# Mutating an antibody Fv against cytochrome c oxidase assembly factor 6

The target was cytochrome c oxidase assembly factor 6 from Saccharomycetales: MGLFSKEKSPEAPNRSKREKCWESRDIYFKCLDRIDVVNPLDKNVQDKISKNCSKEDAQFQKDCVASWVKYFKEKRPFDIKKEKILREAAEQQANAKIEK

The starting Fv, numbered sequentially along each chain, was: VH: EVQLQESGPSLVKPSQTLSLTCSVTGDSVTRKIWSWIRKFPGNKLEYMGYIEPDGDTEYHPSLKSRISITRDTSKNQYYLQLNSVTTEDTATYYCASDDGVVWGAGTTVTVSS VL: DIVLTQSPATLSVTPGDSVSLSCRASQSVKYNLHWYQQKSHESPRLLIKYAVIKESGIPSRFSGSGSGTDFTLSINSVETEDFGMYFCQQSREDPTTFGGGTKLEIK

Structure prediction before any mutation:
């Protein structure tokens, strides 16, 4: 996330609709992780999602307003790439410390 | 391509309300988290707050009592309102996408009697 | 609030020099540290996000390193267009805060 992201706190303490929305999002994204789908908006994966994660997608769309659903789906590829790069950076730093 | 442009008065009197508009082109105001940032004389940057895809907002604690960020989805704009301004609110004001990638050109607001 | 301390406040160099700019956080921000350039009369430009990830379109001479509390922006072979202000910004904890900046100026 860039400048002023919601990444700062793992939980916003203030809204039950947000809690429900983000919980359903996380369940859906865990399902996408299981089937190796990075970009849920890619036309080539729609059949795969429909067959394996349709229940989770439906609940996510029910629990979140459409603007949040679109936002999170568009952001997911970046978040996955970011997490990969940062994990590699941390591993390189740890290996440099251990290297004799 | 996403573009942002601030507009509003360049001079505001103390105790009045500062009102700024950010016009968004190339994307929907409901697709991102959009922010207001200001830069004081002396190159000090301050994050002010943001508006989320569902219209909810979060504000810097020091501004919470006098700031409001709103939007108009039909005009694809979002707004800054800062009440009870003083000369200490003199700054260049920026709108920006929350990922830090797109910034407006900035608008300088002077608070003076 | 997390305080970001940038040093030096001013760095005078000749084009072609390689430089390092420091940003230190008052408590750990992990990798949630971002670098911006701002030239006179321009808006900020994102250079490095999450301490180590170069933003698309940013020249290869820019790189970021560090994690936790100690961060460095490196510019290999400074070019004339690189002079200006450099800010760090943390996104680990509310309120989001910026460093005081480093001015990179021609010697």
């Amino acid at each position: 996330m860039g400048l002023f992201s919601k990444e700062k706190s793992p939980e916003a303490p203030n809204r039950s609709k947000r809690e429900k929305c983000w919980e359903s999002r996380d369940i859906y994204f865990k399902c996408l992780d299981r089937i190796d789908v990075v970009n849920p908006l890619d036309k080539n994966v729609q059949d795969k999602i429909s067959k394996n994660c349709s229940k989770e997608d439906a609940q996510f769309q029910k629990d979140c307003v459409a603007s949040w659903v679109k936002y999170f789906k568009e952001k997911r590829p970046f978040d996955i790439k970011k997490e990969k790069i940062l994990r590699e950076a941390a591993e390189q730093q740890a290996n440099a410390k251990i290297e004799k | 391509e996403v573009q942002l442009q601030e507009s509003g008065p360049s001079l505001v009197k103390p105790s009045q309300t500062l009102s700024l508009t950010c016009s968004v082109t190339g994307d929907s105001v409901t697709r991102k988290i959009w922010s207001w940032i200001r830069k004081f004389p002396g190159n000090k940057l301050e994050y002010m707050g943001y508006i989320e895809p569902d219209g909810d907002t979060e504000y810097h604690p020091s501004l919470k009592s006098r700031i409001s960020i709103t939007r108009d989805t039909s005009k694809n704009q979002y707004y800054l309102q800062l009440n009870s301004v003083t000369t200490e609110d003199t700054a260049t004001y920026y709108c920006a996408s929350d990922d830090g990638v797109v910034w407006g050109a900035g608008t300088t607001v002077t608070v003076s009697s | 609030d997390i305080v970001l301390t940038q040093s030096p406040a001013t760095l005078s160099v000749t084009p072609g020099d390689s430089v390092s700019l420091s940003c230190r956080a008052s408590q750990s921000v992990k990798y949630n540290l971002h670098w911006y350039q701002q030239k006179s009369h321009e808006s900020p430009r994102l250079l490095i996000k999450y301490a180590v990830i170069k933003e698309s379109g940013i020249p290869s001479r820019f790189s970021g390193s560090g994690s936790g509390t100690d961060f460095t922006l490196s510019i290999n072979s400074v070019e004339t267009e690189d002079f200006g202000m450099y800010f760090c910004q943390q996104s680990r904890e509310d309120p989001t805060t910026f460093g005081g900046g480093t001015k990179l100026e021609i010697k």

All structures and outcomes here were predicted computationally, and none has been tested by experiment.

## The VL and VH loops facing the target helices

The first mutant carried VL I53L in CDR-L2, and predicted binding was reduced. Isoleucine had rested against target Lys82 and Ile85, and leucine kept both while also reaching Leu86, so the contacts did not explain the loss. The starting design remained the incumbent, the best so far and the base for the next mutant.

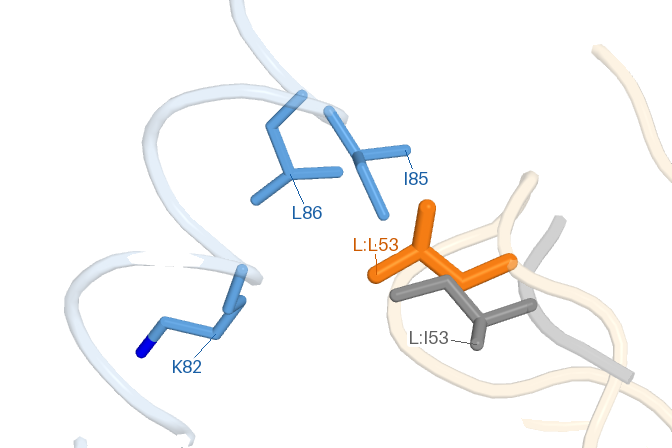
VL I53L near target Lys82, Ile85 and Leu86, with the old side chain gray, the new one orange and target residues blue. Here and below, any dashes link polar atoms that lie close in one sampled model; the text counts only contacts that most of the models share.

VL Y50I, in the same loop, was expected to hurt greatly. Tyrosine had hydrogen-bonded to target Glu7 and lain against Phe78, Lys82 and Leu86, whereas the mutant could not be placed reliably. A short, branched side chain probably fitted poorly where the flat ring had been.

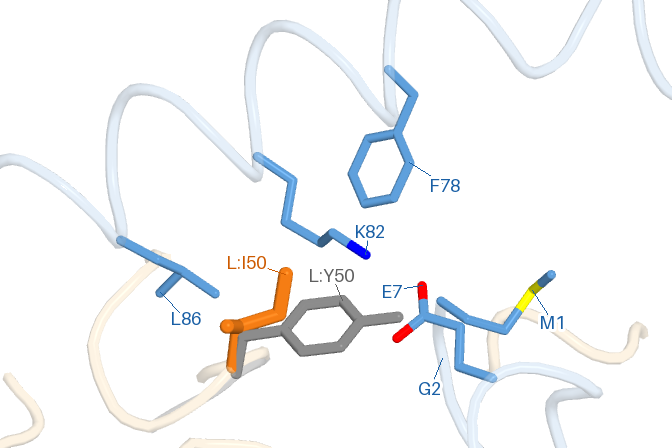
VL Y50I overlaid on the incumbent's pose, near target Glu7, Phe78, Lys82 and Leu86.

With VL I53R, predicted binding fell sharply, and no dependable binding mode emerged. Arginine would have put a positive charge beside target Lys82 and a polar group near Ile85, plausibly a poor exchange for isoleucine's nonpolar contact.

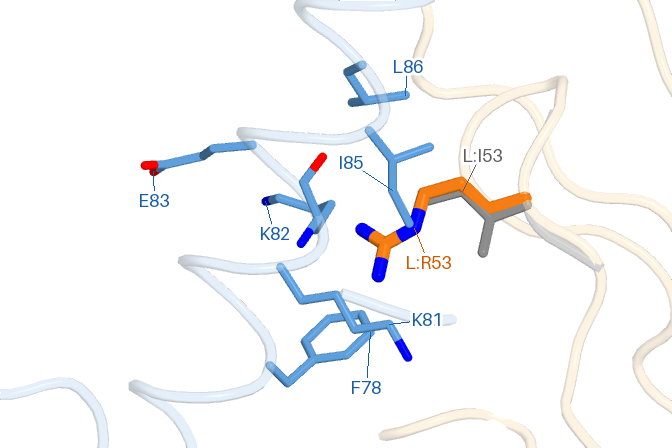
VL I53R overlaid on the incumbent's pose, near target Lys81, Lys82 and Ile85.

VH E52Y + VL Y31D also strongly reduced predicted binding. VH Glu52 in CDR-H2 had formed salt bridges with target Lys6 and Arg18 and touched Trp68. VL Tyr31 in CDR-L1 had met target Leu86 and Ala89 and hydrogen-bonded to Gln93. The mutant's placement was uncertain, and either mutation could have been responsible.

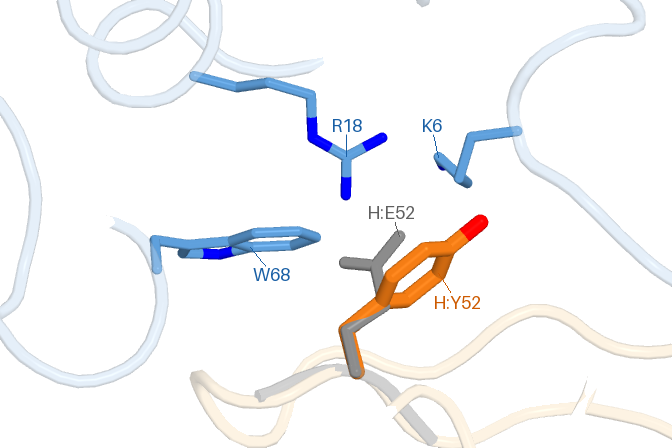
VH E52Y overlaid on the incumbent's pose, near target Lys6, Arg18 and Trp68.

VL I53Y was expected to hurt badly, and it gave no trustworthy complex. The spot beside target Lys82 and Ile85 seemed to suit a moderately sized, nonaromatic side chain, with shape mattering even between isoleucine and leucine.

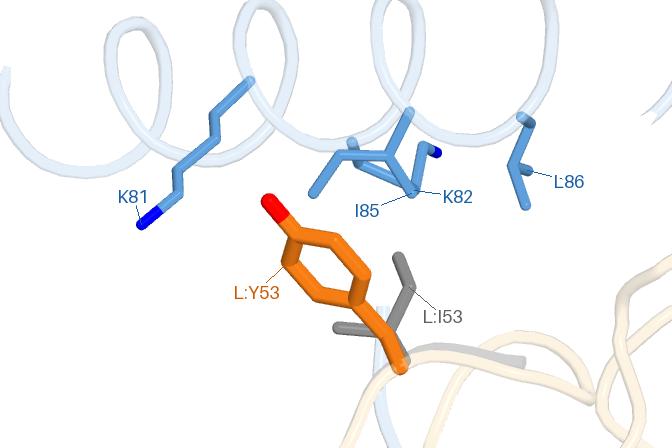
VL I53Y overlaid on the incumbent's pose, near target Lys82, Ile85 and Leu86.

For VH E52Y + VH D54M + VL I53E + VL T96F, predicted binding was far lower, with no reliable new contacts to inspect. The mutant gave up the charge of VH Glu52 and the VH Asp54 carboxylate that had hydrogen-bonded to target Trp68. It also charged VL position 53 and enlarged VL Thr96, a CDR-L3 residue that had grazed target Leu3 and Lys8. No single cause could be isolated, and the starting design stayed in place.

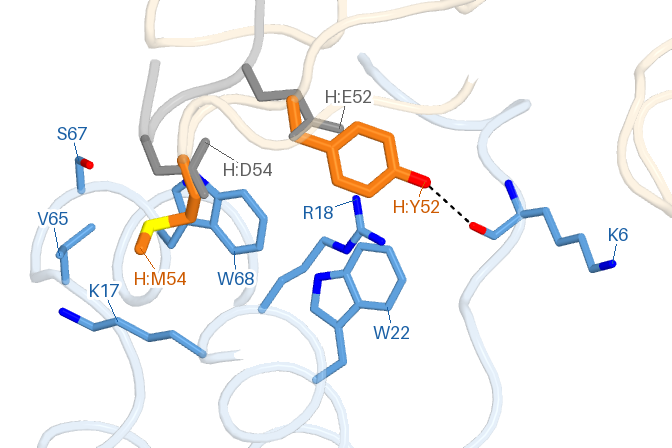
VH E52Y + VH D54M near target Lys6, Arg18 and Trp68.

## CDR-H1, CDR-H2 and the target's N-terminal segment

VH R31F + VH Y50L improved predicted binding and became the incumbent. In CDR-H1, VH Arg31 had held its positive charge close to target Lys70, and phenylalanine contacted Ser67 and Lys70 without that likely repulsion. VH position 50 in CDR-H2 moved from brushing target Phe4 and Lys6 to brushing Gly2 and Ser5. Elsewhere, VH Ile33, VH Ile37 and VL Ser91 gained contact with target Trp68, Leu3 and Phe4, respectively. The credit belonged to the pair, since neither mutation was tried alone.

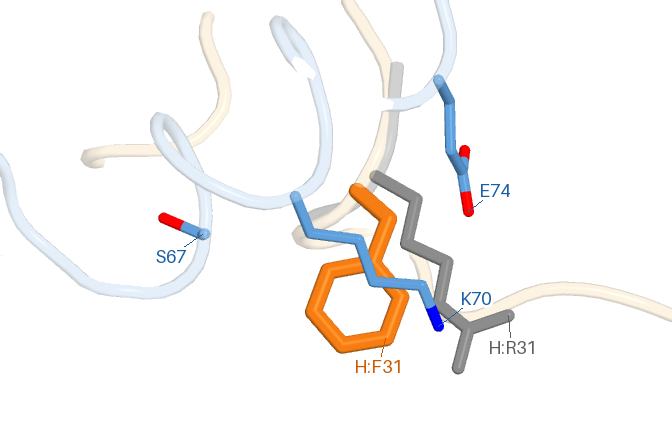
VH R31F near target Ser67, Lys70 and Glu74.

VH F31R + VH E58D + VL I53M + VL D94F was expected to hurt and was not kept. The restored arginine formed a salt bridge with target Glu74, and methionine retained Lys82 and Ile85. VH position 58 and VL position 94 both left target Met1 for Lys6, which the aspartate only skimmed. The Fv shifted, gaining VH contacts with target Phe4 but losing others with Met1, Leu3 and Trp68. That rearrangement may have outweighed the new salt bridge.

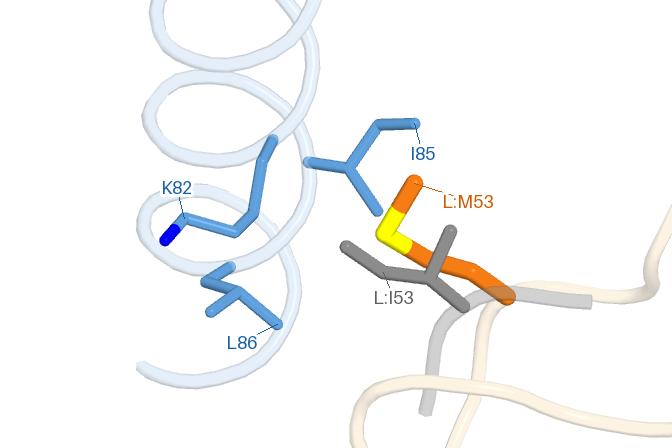
VL I53M near target Lys82, Ile85 and Leu86.

After VH P53K + VH D56S, predicted binding was greatly reduced and the docking became unreliable. VH Pro53 had nestled against target Ser67, Trp68 and Tyr71, with a backbone hydrogen bond to Ser67, while VH Asp56 had scarcely reached target Arg18. Replacing the compact ring with a long, charged chain seemed the likelier cause, though the two mutations were not separated.

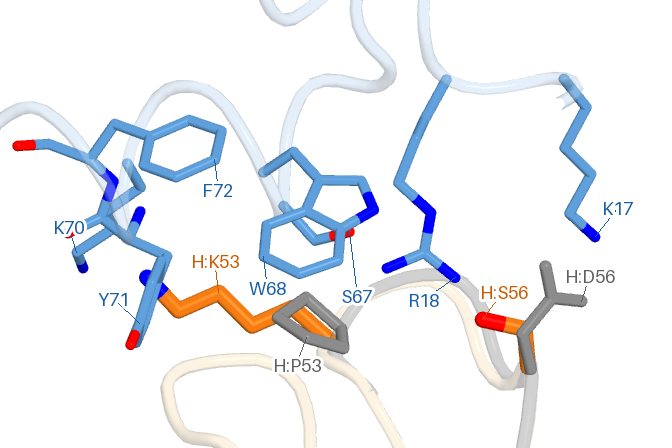
VH P53K + VH D56S overlaid on the incumbent's pose, near target Arg18, Ser67, Trp68 and Tyr71.

## CDR-L3 and its neighboring loops

VL R92E in CDR-L3 was expected to help, and it joined the incumbent. Arginine had made only glancing contact with target Lys6, whereas glutamate formed a salt bridge and a backbone hydrogen bond with it. As this mutation came alone, the gain was its own, most likely from pairing opposite charges.

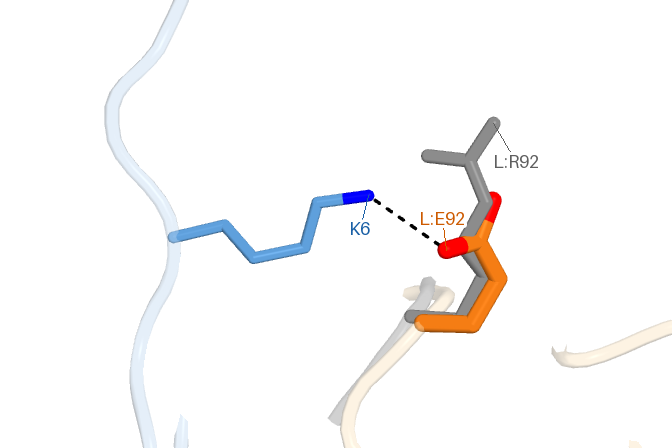
VL R92E near target Lys6.

With VH E52L + VL I53M + VL D94F + VL T96S, predicted binding improved, and all four mutations were carried forward. VH Leu52 gave up a salt bridge with target Arg18 but lay against both Phe4 and Trp68. VL Met53 kept target Lys82 and Ile85 and exchanged Leu86 for Phe78. VL Phe94 lost aspartate's hydrogen bond to the target Met1 backbone and merely grazed Ser5, while VL position 96 went from faint contacts to no lasting ones.

Better nonpolar contact may have paid for the lost polar bonds. However, VL I53M and VL D94F had also appeared in an unsuccessful mutant, so neither was shown to be useful alone.

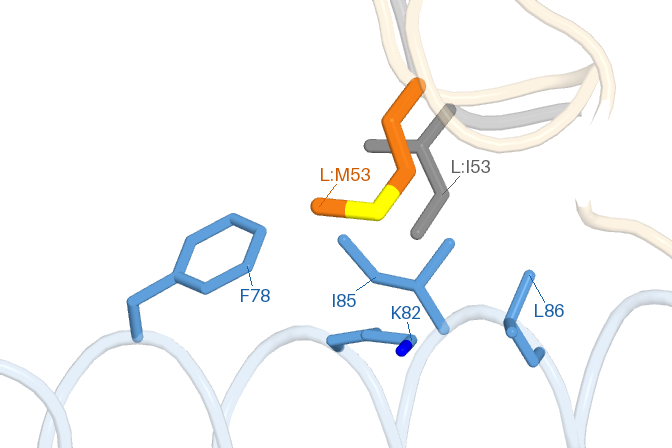
VL I53M near target Phe78, Lys82, Ile85 and Leu86.

## Around target Trp68, Tyr71 and Phe78

VH D54F reduced predicted binding severely. Aspartate had formed a salt bridge with target Arg18 and a hydrogen bond with Trp68. Phenylalanine could supply neither, which probably explained why the mutant found no convincing position on the target.

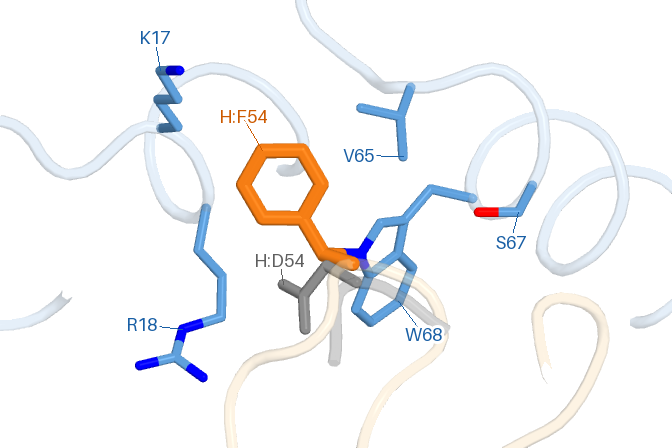
VH D54F near target Arg18, Ser67 and Trp68.

VH L50Y + VH L52Y + VH P53L + VH D98P was expected to hurt a great deal. Both former leucine positions lost target Phe4, with VH Tyr50 meeting target Ser5 and VH Tyr52 meeting target Arg18 and Trp68. VH Leu53 kept proline's neighbors but not its hydrogen bond to target Ser67, and in CDR-H3, VH Pro98 loosened the contact with target Gly2. VH Ile33 also parted from target Tyr71, and VL Tyr50 from target Leu86, suggesting widely spread damage.

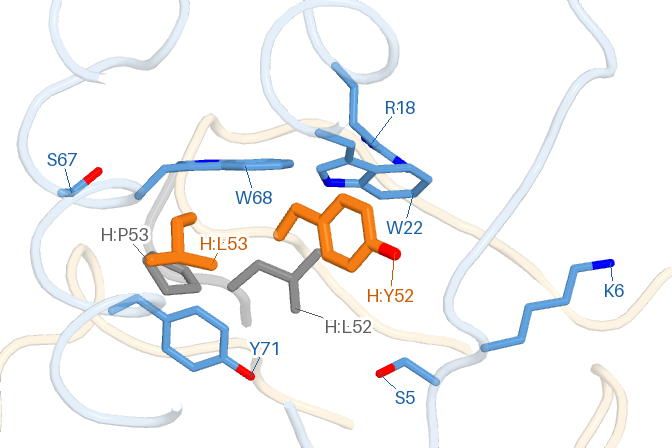
VH P53L + VH L52Y near target Arg18, Ser67, Trp68 and Tyr71.

With VL Y50G, predicted binding was reduced. The ring had spanned target Phe78, Lys82 and Leu86, while glycine hardly reached Leu86. The penalty was milder than isoleucine's, perhaps because a gap was easier to accommodate than a misfit, although the incumbents differed.

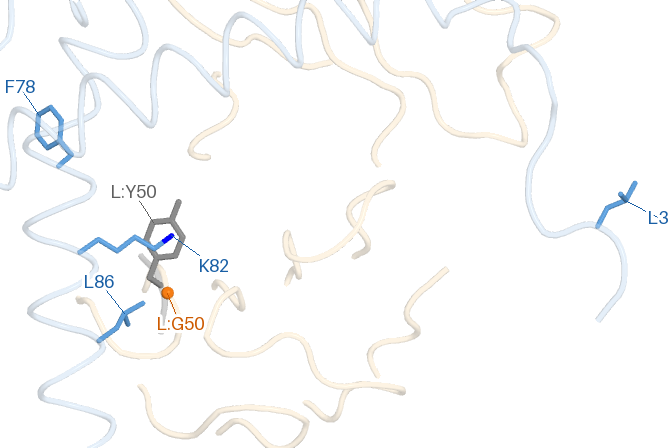
VL Y50G near target Phe78, Lys82 and Leu86.

VH D99P in CDR-H3 was expected to hurt. Aspartate had only brushed target Met1, and proline settled against Tyr71 and Lys75, so the contacts offered no clear reason for the decline.

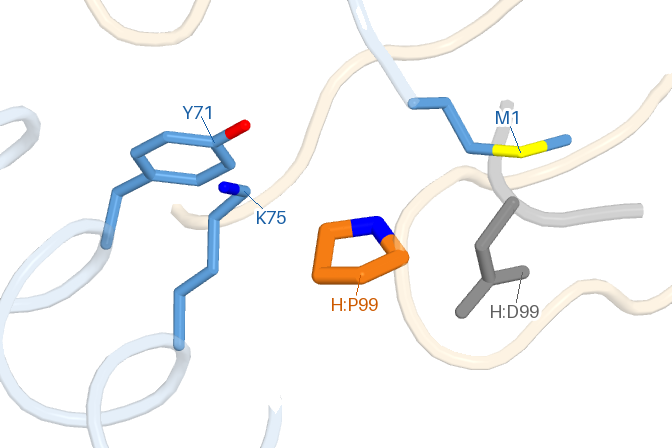
VH D99P near target Met1, Tyr71 and Lys75.

## The whole interface

The best design carried VH R31F + Y50L + E52L and VL I53M + R92E + D94F + T96S. Its predicted binding was greatly improved over the start, and its interface was modelled with confidence.

Its sequence was: VH: EVQLQESGPSLVKPSQTLSLTCSVTGDSVTFKIWSWIRKFPGNKLEYMGLILPDGDTEYHPSLKSRISITRDTSKNQYYLQLNSVTTEDTATYYCASDDGVVWGAGTTVTVSS VL: DIVLTQSPATLSVTPGDSVSLSCRASQSVKYNLHWYQQKSHESPRLLIKYAVMKESGIPSRFSGSGSGTDFTLSINSVETEDFGMYFCQQSEEFPSTFGGGTKLEIK

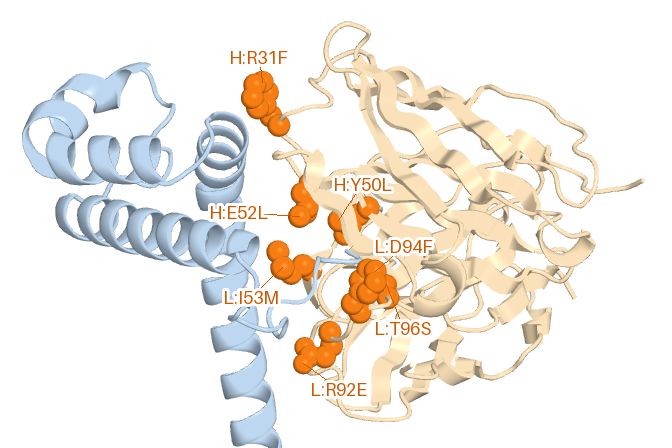
The final complex, with the target pale blue, the binder pale orange and side chains that differ from the start as orange spheres.

On VH, the predictions favored nonpolar side chains around target Phe4 and the helix bearing Ser67 to Tyr71, supplied by VH Phe31, Ile33, Leu50, Leu52 and Pro53. They also favored an acidic VH Asp54 linking target Arg18 and Trp68. On VL, they favored the Tyr50 ring and isoleucine or methionine at position 53 against target Phe78 to Leu86, with VL Tyr31 retained beside target Gln93. Glutamate was preferred to arginine at VL position 92, although its salt bridge with target Lys6 was not among the final design's main contacts.

The predictions disfavored shrinking VL Tyr50, putting leucine, arginine or tyrosine at VL position 53, and replacing VH Asp54 with phenylalanine or VH Asp99 with proline. Tyrosine at VH position 52 and replacements of VH Pro53 always accompanied large predicted losses, but were tested only in combinations.